# Fitting a minibinder around a methionine

A methionine sits on a helix of our target, a nuclear pore complex subunit from Bacteroidia. Its flexible, sulfur-containing side chain lies among hydrophobic neighbours, with charged residues nearby. A 64-residue helical minibinder is modelled against this patch.

Target sequence: MKDLYIDNTPSTPEINFKSSGHLSIKGKSLPEDPKKFYGPIFKWADNICAKEVELDIKLEYVNTSSSKRIIEFIKSLDNNRKIKKINLNWFYEADDPDMLEFGEMIQHSLRRTKSSYIEYEDSTE

Starting binder: QSEIERMLRLLKSLARDPNLSEKEQERAARWYEILEALGGDPGSDPVIRELKKDPRIRKLLKKQ

Backbone model:
Amino acid sequence: MKDLYIDNTPSTPEINFKSSGHLSIKGKSLPEDPKKFYGPIFKWADNICAKEVELDIKLEYVNTSSSKRIIEFIKSLDNNRKIKKINLNWFYEADDPDMLEFGEMIQHSLRRTKSSYIEYEDSTE
Amino acid sequence: QSEIERMLRLLKSLARDPNLSEKEQERAARWYEILEALGGDPGSDPVIRELKKDPRIRKLLKKQ
Repeated sequence: MKDLYIDNTPSTPEINFKSSGHLSIKGKSLPEDPKKFYGPIFKWADNICAKEVELDIKLEYVNTSSSKRIIEFIKSLDNNRKIKKINLNWFYEADDPDMLEFGEMIQHSLRRTKSSYIEYEDSTE
Repeated sequence: QSEIERMLRLLKSLARDPNLSEKEQERAARWYEILEALGGDPGSDPVIRELKKDPRIRKLLKKQ
């Protein structure tokens, strides 16, 4: 299978999914049609061959409809028995406790995915 | 079933509550979407337990 790359826009995140099992979603997610934007991501994951998956999520902002798609995507990996080991790296800004809460809440719904929460700072000075 | 439905109704009510700040309304809407996406999946039980730790939600559940 081939890698999946989608460049970011002001309203959609960068998607960088490598056949090696390193997956990342980074940026802002407020697409007008979240189902259409995230559809190729689910299709790619249906064909994943990697035995170990590392998923990096670094969302500066996510609207409610994108949150639903993110949850469903992570759960689809968690339920995929072809994957032997799944790590979720959830990146959040130090001053964004709502994003941390979102990552912690998703983890409560997962059965075998190991979550790590990684704080970062954006320097504006 | 009935606990999930109670929580969904409560979250929907909070998401539209004009007495809450916009941030509080958005947080409630996000929790609603997450719990709805789980649907009665066994994974919803930990989410409901986590929601019950919120003092505001606990207070409102006692009123229902």

At the start, the binder's Trp31 and Ile34 (helix 2) and Val47 (helix 3) all touch that methionine, the target's Met105. Each design below mutates the binder, starting from the best design so far, and is compared with it. All structures and effects come from computation, and none has been measured in an experiment.

## Helices 2 and 3 around the central patch

What does Glu50→Ala do? This helix 3 glutamate has no lasting contact with the target.

Prediction: The design ties with the start in silico and is set aside. Ala50 rests against the target's His108, apparently too small a contact to matter.

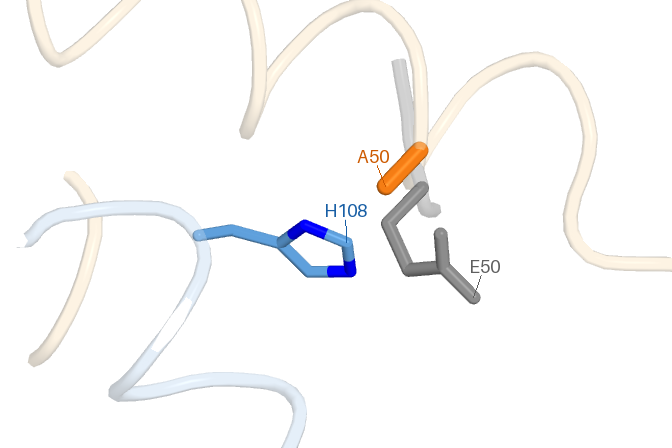
Glu50→Ala beside target His108, with the old side chain in gray, the new one in orange and target residues in blue. Each close-up shows one of several predicted models, with close polar atoms joined by dashes; the text goes by what most predictions agree on, which may be fewer bonds.

What about Arg30→His with Leu38→Met? Both sit on helix 2, the arginine against the target's Phe102 and the leucine against its Ser109.

Prediction: The pair underperforms the start in silico and is dropped. The binder cannot be placed reliably, so there are no new contacts to interpret, and this design alone cannot separate the two mutations.

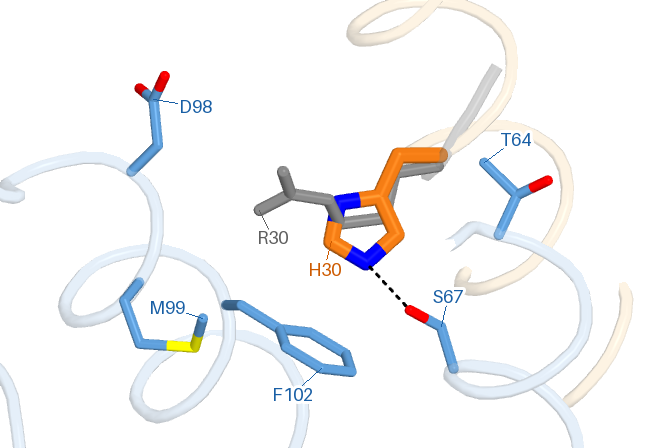
Arg30→His with target Thr64, Ser67, Asp98, Met99 and Phe102.

How do Ala29→Leu and Pro46→Ala fare together? Ala29, on helix 2, grazes the target's Thr64, while Pro46, on helix 3, leans on its His108.

Prediction: The computed result is essentially unchanged, and neither is kept. Leu29 settles against Thr64 and binder Glu36 gains a salt bridge to target Lys68, but Ala46 only skims His108. Gains and losses may cancel.

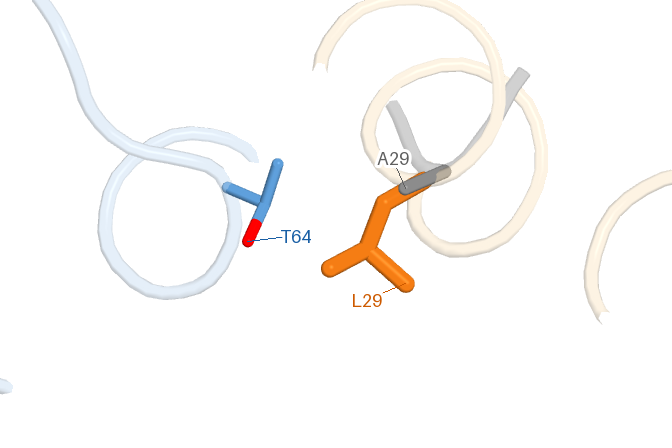
Ala29→Leu beside target Thr64.

What happens with Leu38→Met alone, where the leucine meets the target's Ser109?

Prediction: It matches the start in silico and is not adopted. Met38 also touches Ser109, while binder Trp31 loses its hydrogen bond to target Glu101. Since methionine is tolerated, the earlier pair probably suffered from Arg30→His, alone or in combination.

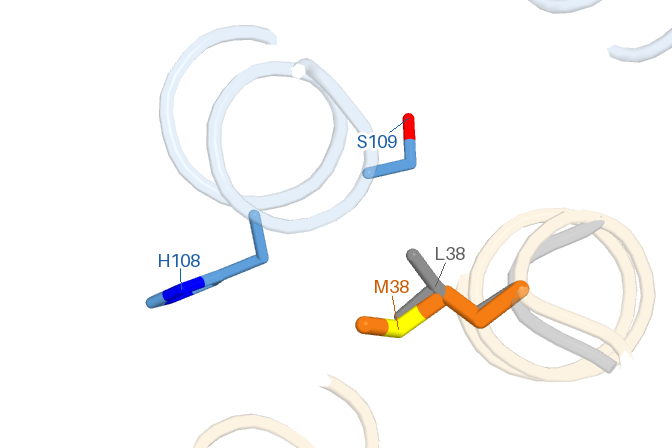
Leu38→Met near target His108 and Ser109, with the old binder overlaid on the new pose.

## The edge near the target's Tyr61

What comes of pairing Glu26→Ile, on helix 2, with Glu50→Ala? Neither glutamate touches the target consistently.

Prediction: This design outperforms the start in silico by a wide margin, and both mutations carry forward. The binder shifts, with Ile26 against the target's Tyr61. Binder Glu22 hydrogen-bonds to that tyrosine, and binder Arg30 hydrogen-bonds to target Ser67 and reaches Met105. In exchange, binder Trp31 leaves target Glu101, and binder Ile34 leaves target Phe102. Ala50 makes no stable contact and was neutral alone, which points to the isoleucine, though a joint effect is possible.

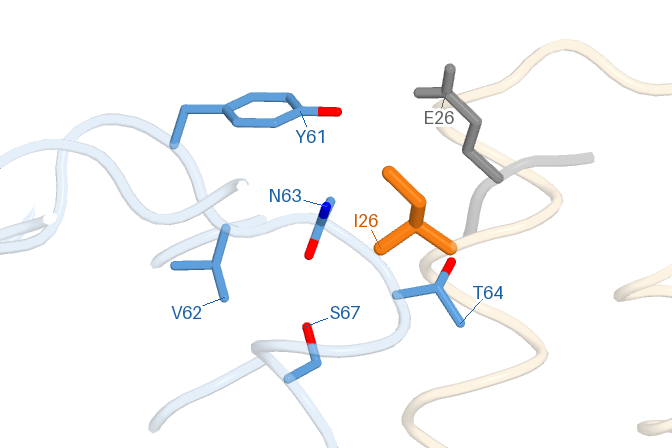
Glu26→Ile with target Tyr61, Val62, Asn63, Thr64 and Ser67.

How does Ile26→Gln compare? It puts a polar amide where the isoleucine lies against the target's Tyr61.

Prediction: Glutamine heavily underperforms the best design so far in silico, so Ile26 stays. Gln26 only brushes target Tyr61 and Thr64. The binder loses hydrogen bonds to Tyr61, Ser67 and the Val62 backbone, while picking up other contacts, including one from its Arg30 to the target's Asp98 backbone. With glutamate and glutamine both behind, this position seems to favor a hydrophobic side chain.

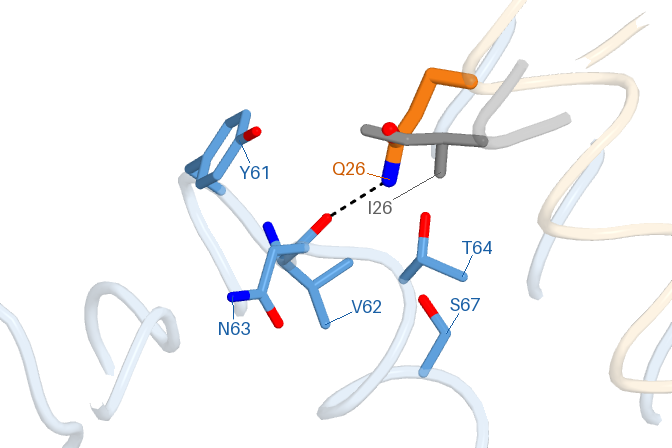
Ile26→Gln with target Tyr61, Val62, Asn63, Thr64 and Ser67.

## On and behind the binder's central face

Does Leu51→Val make a difference? This helix 3 leucine has no regular partner on the target.

Prediction: Valine outperforms leucine in silico and joins the best design so far. It makes no persistent target contact either, but its surroundings adjust. Binder Ala50 meets target His108, binder Arg27 replaces Arg30 against target Met105, and binder Ala37 eases off target Lys75. The effect looks indirect, perhaps a change in how the helices settle together.

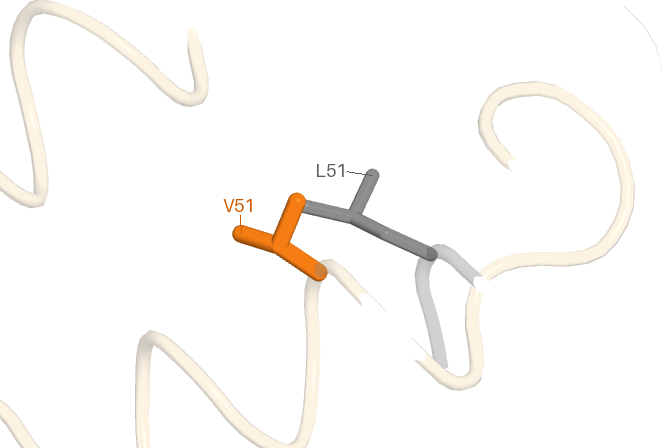
Leu51→Val, with no target residue near enough to show.

What if helix 2 carries Trp31→Arg? The tryptophan ring currently spans the target's Met105 and His108.

Prediction: The design underperforms sharply in silico, and Trp31 is retained. Arg31 still touches Met105 and forms a salt bridge with target Glu101, but His108 is no longer its partner. An added charge pair apparently cannot replace the broad ring.

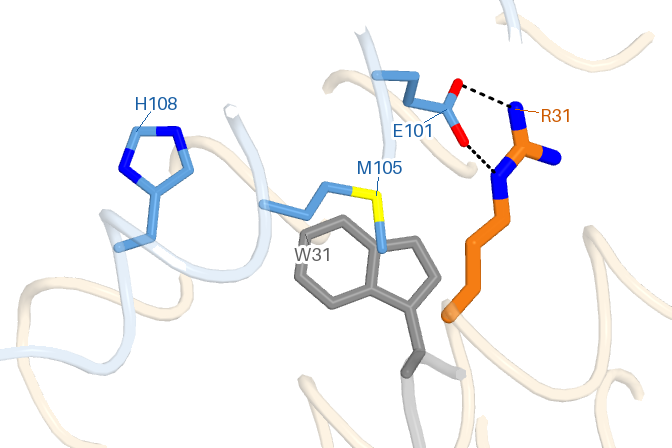
Trp31→Arg with target Glu101, Met105 and His108.

Where do Ile34→Val and Ala37→Glu lead? On helix 2, Ile34 nestles among the target's Ile71, Met105 and Ile106, while Ala37 just reaches its Ile71 and Lys75.

Prediction: Together they underperform in silico, and both are discarded. The shorter Val34 holds only Met105. Glu37 lies against Lys75, but also near the target's negatively charged Glu72. Lost hydrophobic contact, charge repulsion or both could be responsible.

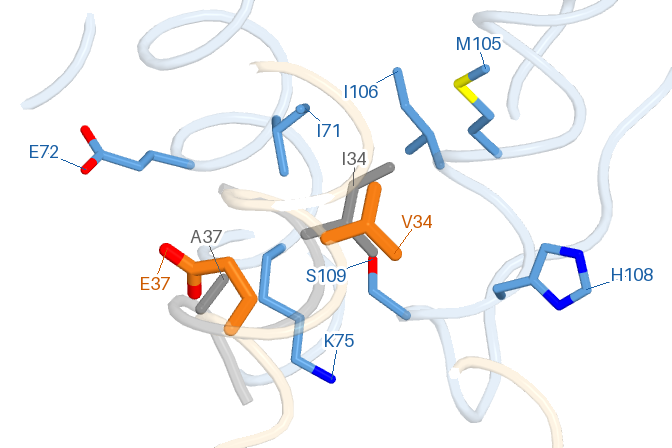
Ile34→Val and Ala37→Glu among target residues including Ile71, Glu72, Lys75, Met105 and Ile106.

What is the effect of Leu38→Val? The leucine still sits against the target's Ser109.

Prediction: In silico, this outperforms the best design so far and takes its place. Val38 keeps Ser109, and binder Ala37 closes on target Lys75, although binder Arg30 gives up its hydrogen bonds to target Ser67 and the Val62 backbone. Leucine and methionine behaved alike earlier, so a shorter side chain may let this end of helix 2 sit closer.

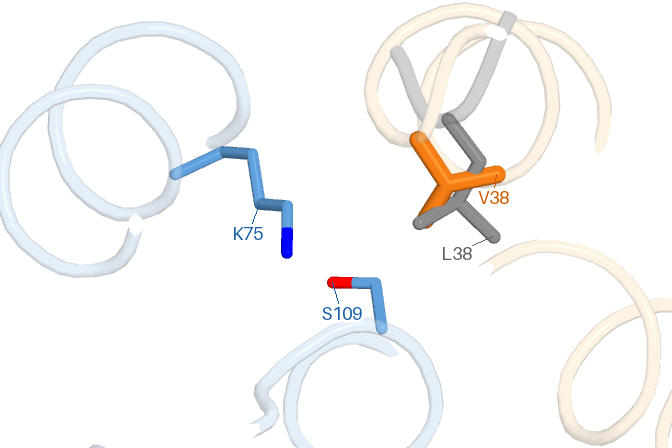
Leu38→Val with target Lys75 and Ser109.

How does the interface respond to Arg30→Ile? The arginine's remaining partner is the target's Phe102.

Prediction: Isoleucine underperforms in silico, leaving Arg30 in place. Ile30 touches both Phe102 and the target's Met105, so the contacts do not explain the drop. More hydrophobic contact is no guarantee of a better design.

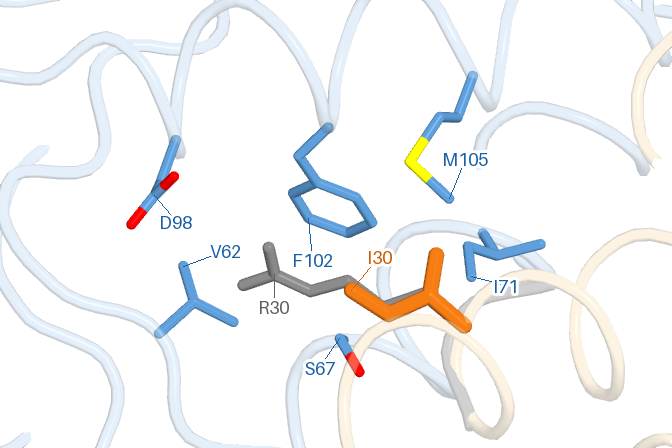
Arg30→Ile with target Val62, Ser67, Ile71, Asp98, Phe102 and Met105.

And Ile34→Phe? This puts an aromatic ring where isoleucine meets the target's Ile71, Met105 and Ile106.

Prediction: The mutation underperforms severely in silico and is rejected. No dependable pose emerges, so any explanation is tentative, but the ring may be too bulky for the space that isoleucine fills.

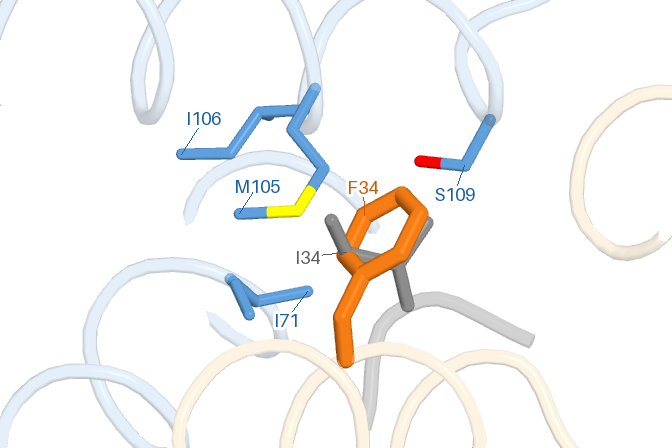
Ile34→Phe with target Ile71, Met105, Ile106 and Ser109.

## The charged rim

What changes with Arg27→Lys? This helix 2 arginine forms a salt bridge with the target's Glu101 and lies along its Met105.

Prediction: The two come out about level in silico, so Arg27 remains. Lys27 preserves the salt bridge without the Met105 contact, and binder Arg56 loses its own bridge to Glu101. A positive charge may be most of what position 27 supplies.

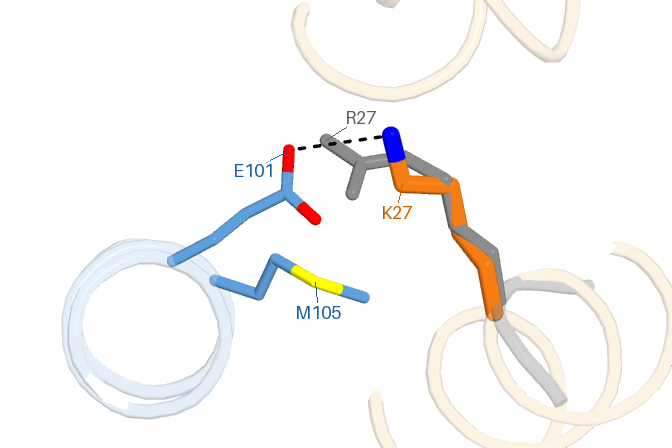
Arg27→Lys with target Glu101 and Met105.

What do Gly43→Glu and Pro46→Arg do on helix 3? The glycine has no settled target contact, and the proline now only grazes the target's His108.

Prediction: The pair outperforms the best design so far in silico, and both are kept. Glu43 forms salt bridges with target Lys75 and Arg111 and touches Ser109. Arg46 hydrogen-bonds to the target's backbone at His108 and Leu110. That backbone is where a helix ends, and exposed carbonyls at such ends generally suit arginine. Either mutation or both could supply the gain.

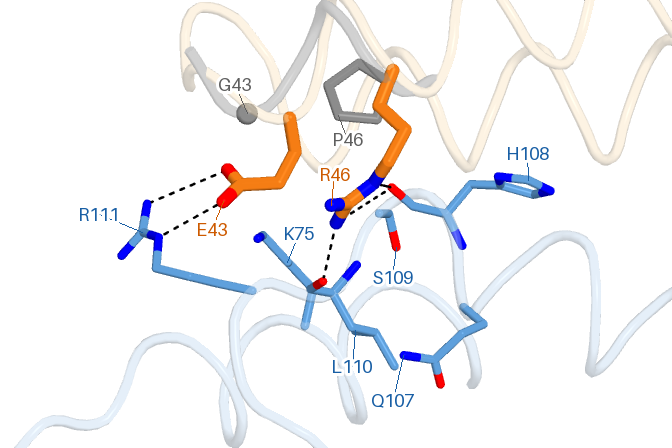
Gly43→Glu and Pro46→Arg with target Lys75, Gln107, His108, Ser109, Leu110 and Arg111.

## The binder's loops and its tryptophan

Does Gln1→Met shift anything? The glutamine sits at the binder's N-terminus, without a sustained target contact.

Prediction: The design holds even in silico and is not taken forward. Met1 finds no partner on the target either, which probably explains the tie.

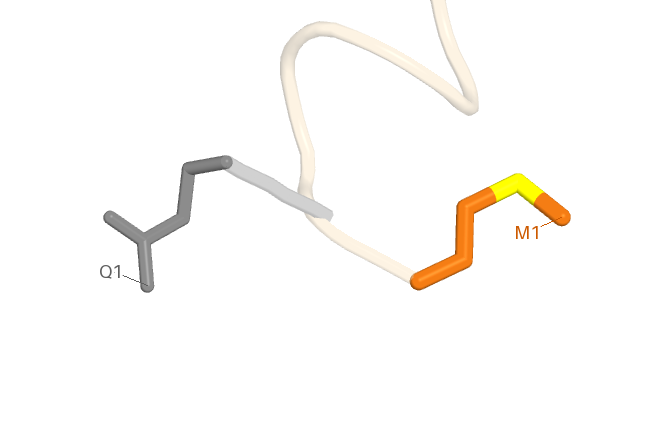
Gln1→Met, with the old binder overlaid on the new pose and no target residue near enough to show.

How does Trp31→Phe fare alongside Gly39→Thr? Trp31 covers the target's Met105 and His108, while Gly39, in the loop after helix 2, has no consistent target partner.

Prediction: By a large margin, the pair underperforms in silico, and neither is kept. Phe31 reaches Met105 but not His108, and Thr39 gains no stable contact. The lost histidine contact echoes Trp31→Arg, although replacing a flexible loop glycine could also be costly.

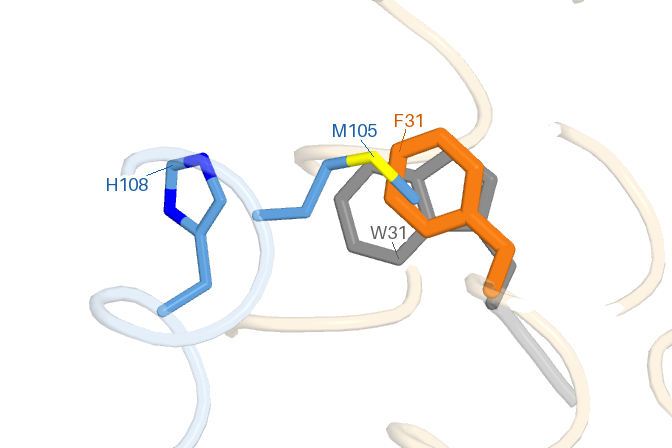
Trp31→Phe with target Met105 and His108.

## The whole interface

The best design overall carries Glu26→Ile, Leu38→Val, Gly43→Glu, Pro46→Arg, Glu50→Ala and Leu51→Val. It far outperforms the start in silico, and its interface is predicted with confidence.

Final binder: QSEIERMLRLLKSLARDPNLSEKEQIRAARWYEILEAVGGDPESDRVIRAVKKDPRIRKLLKKQ

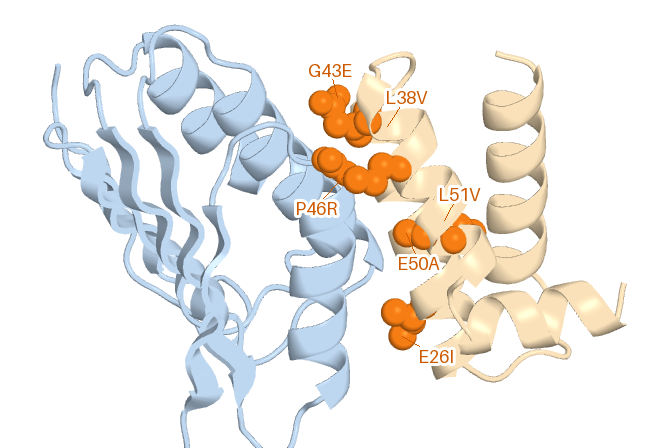
The final complex, with the target in pale blue, the binder in pale orange and side chains that differ from the start as orange spheres.

The predictions favor a closely fitted hydrophobic centre. That means tryptophan at binder position 31, spanning the target's Met105 and His108, and isoleucine at 34, among its Ile71, Met105 and Ile106. They also favor arginine at 30 against target Phe102, and compact valines at 38 and 51. Isoleucine is preferred at 26, although its contact with target Tyr61 is not a steady feature of the final model.

Around that centre, the predictions favor complementary polar groups: a positive side chain at 27 facing target Glu101 and, tested only as a pair, glutamate at 43 facing target Lys75 and Arg111 with arginine at 46 reaching the target's backbone. They argue against glutamine at 26, isoleucine at 30, arginine at 31 and phenylalanine at 34. Histidine at 30, phenylalanine at 31, valine at 34, glutamate at 37 and threonine at 39 also call for caution, though each was tried only alongside another mutation.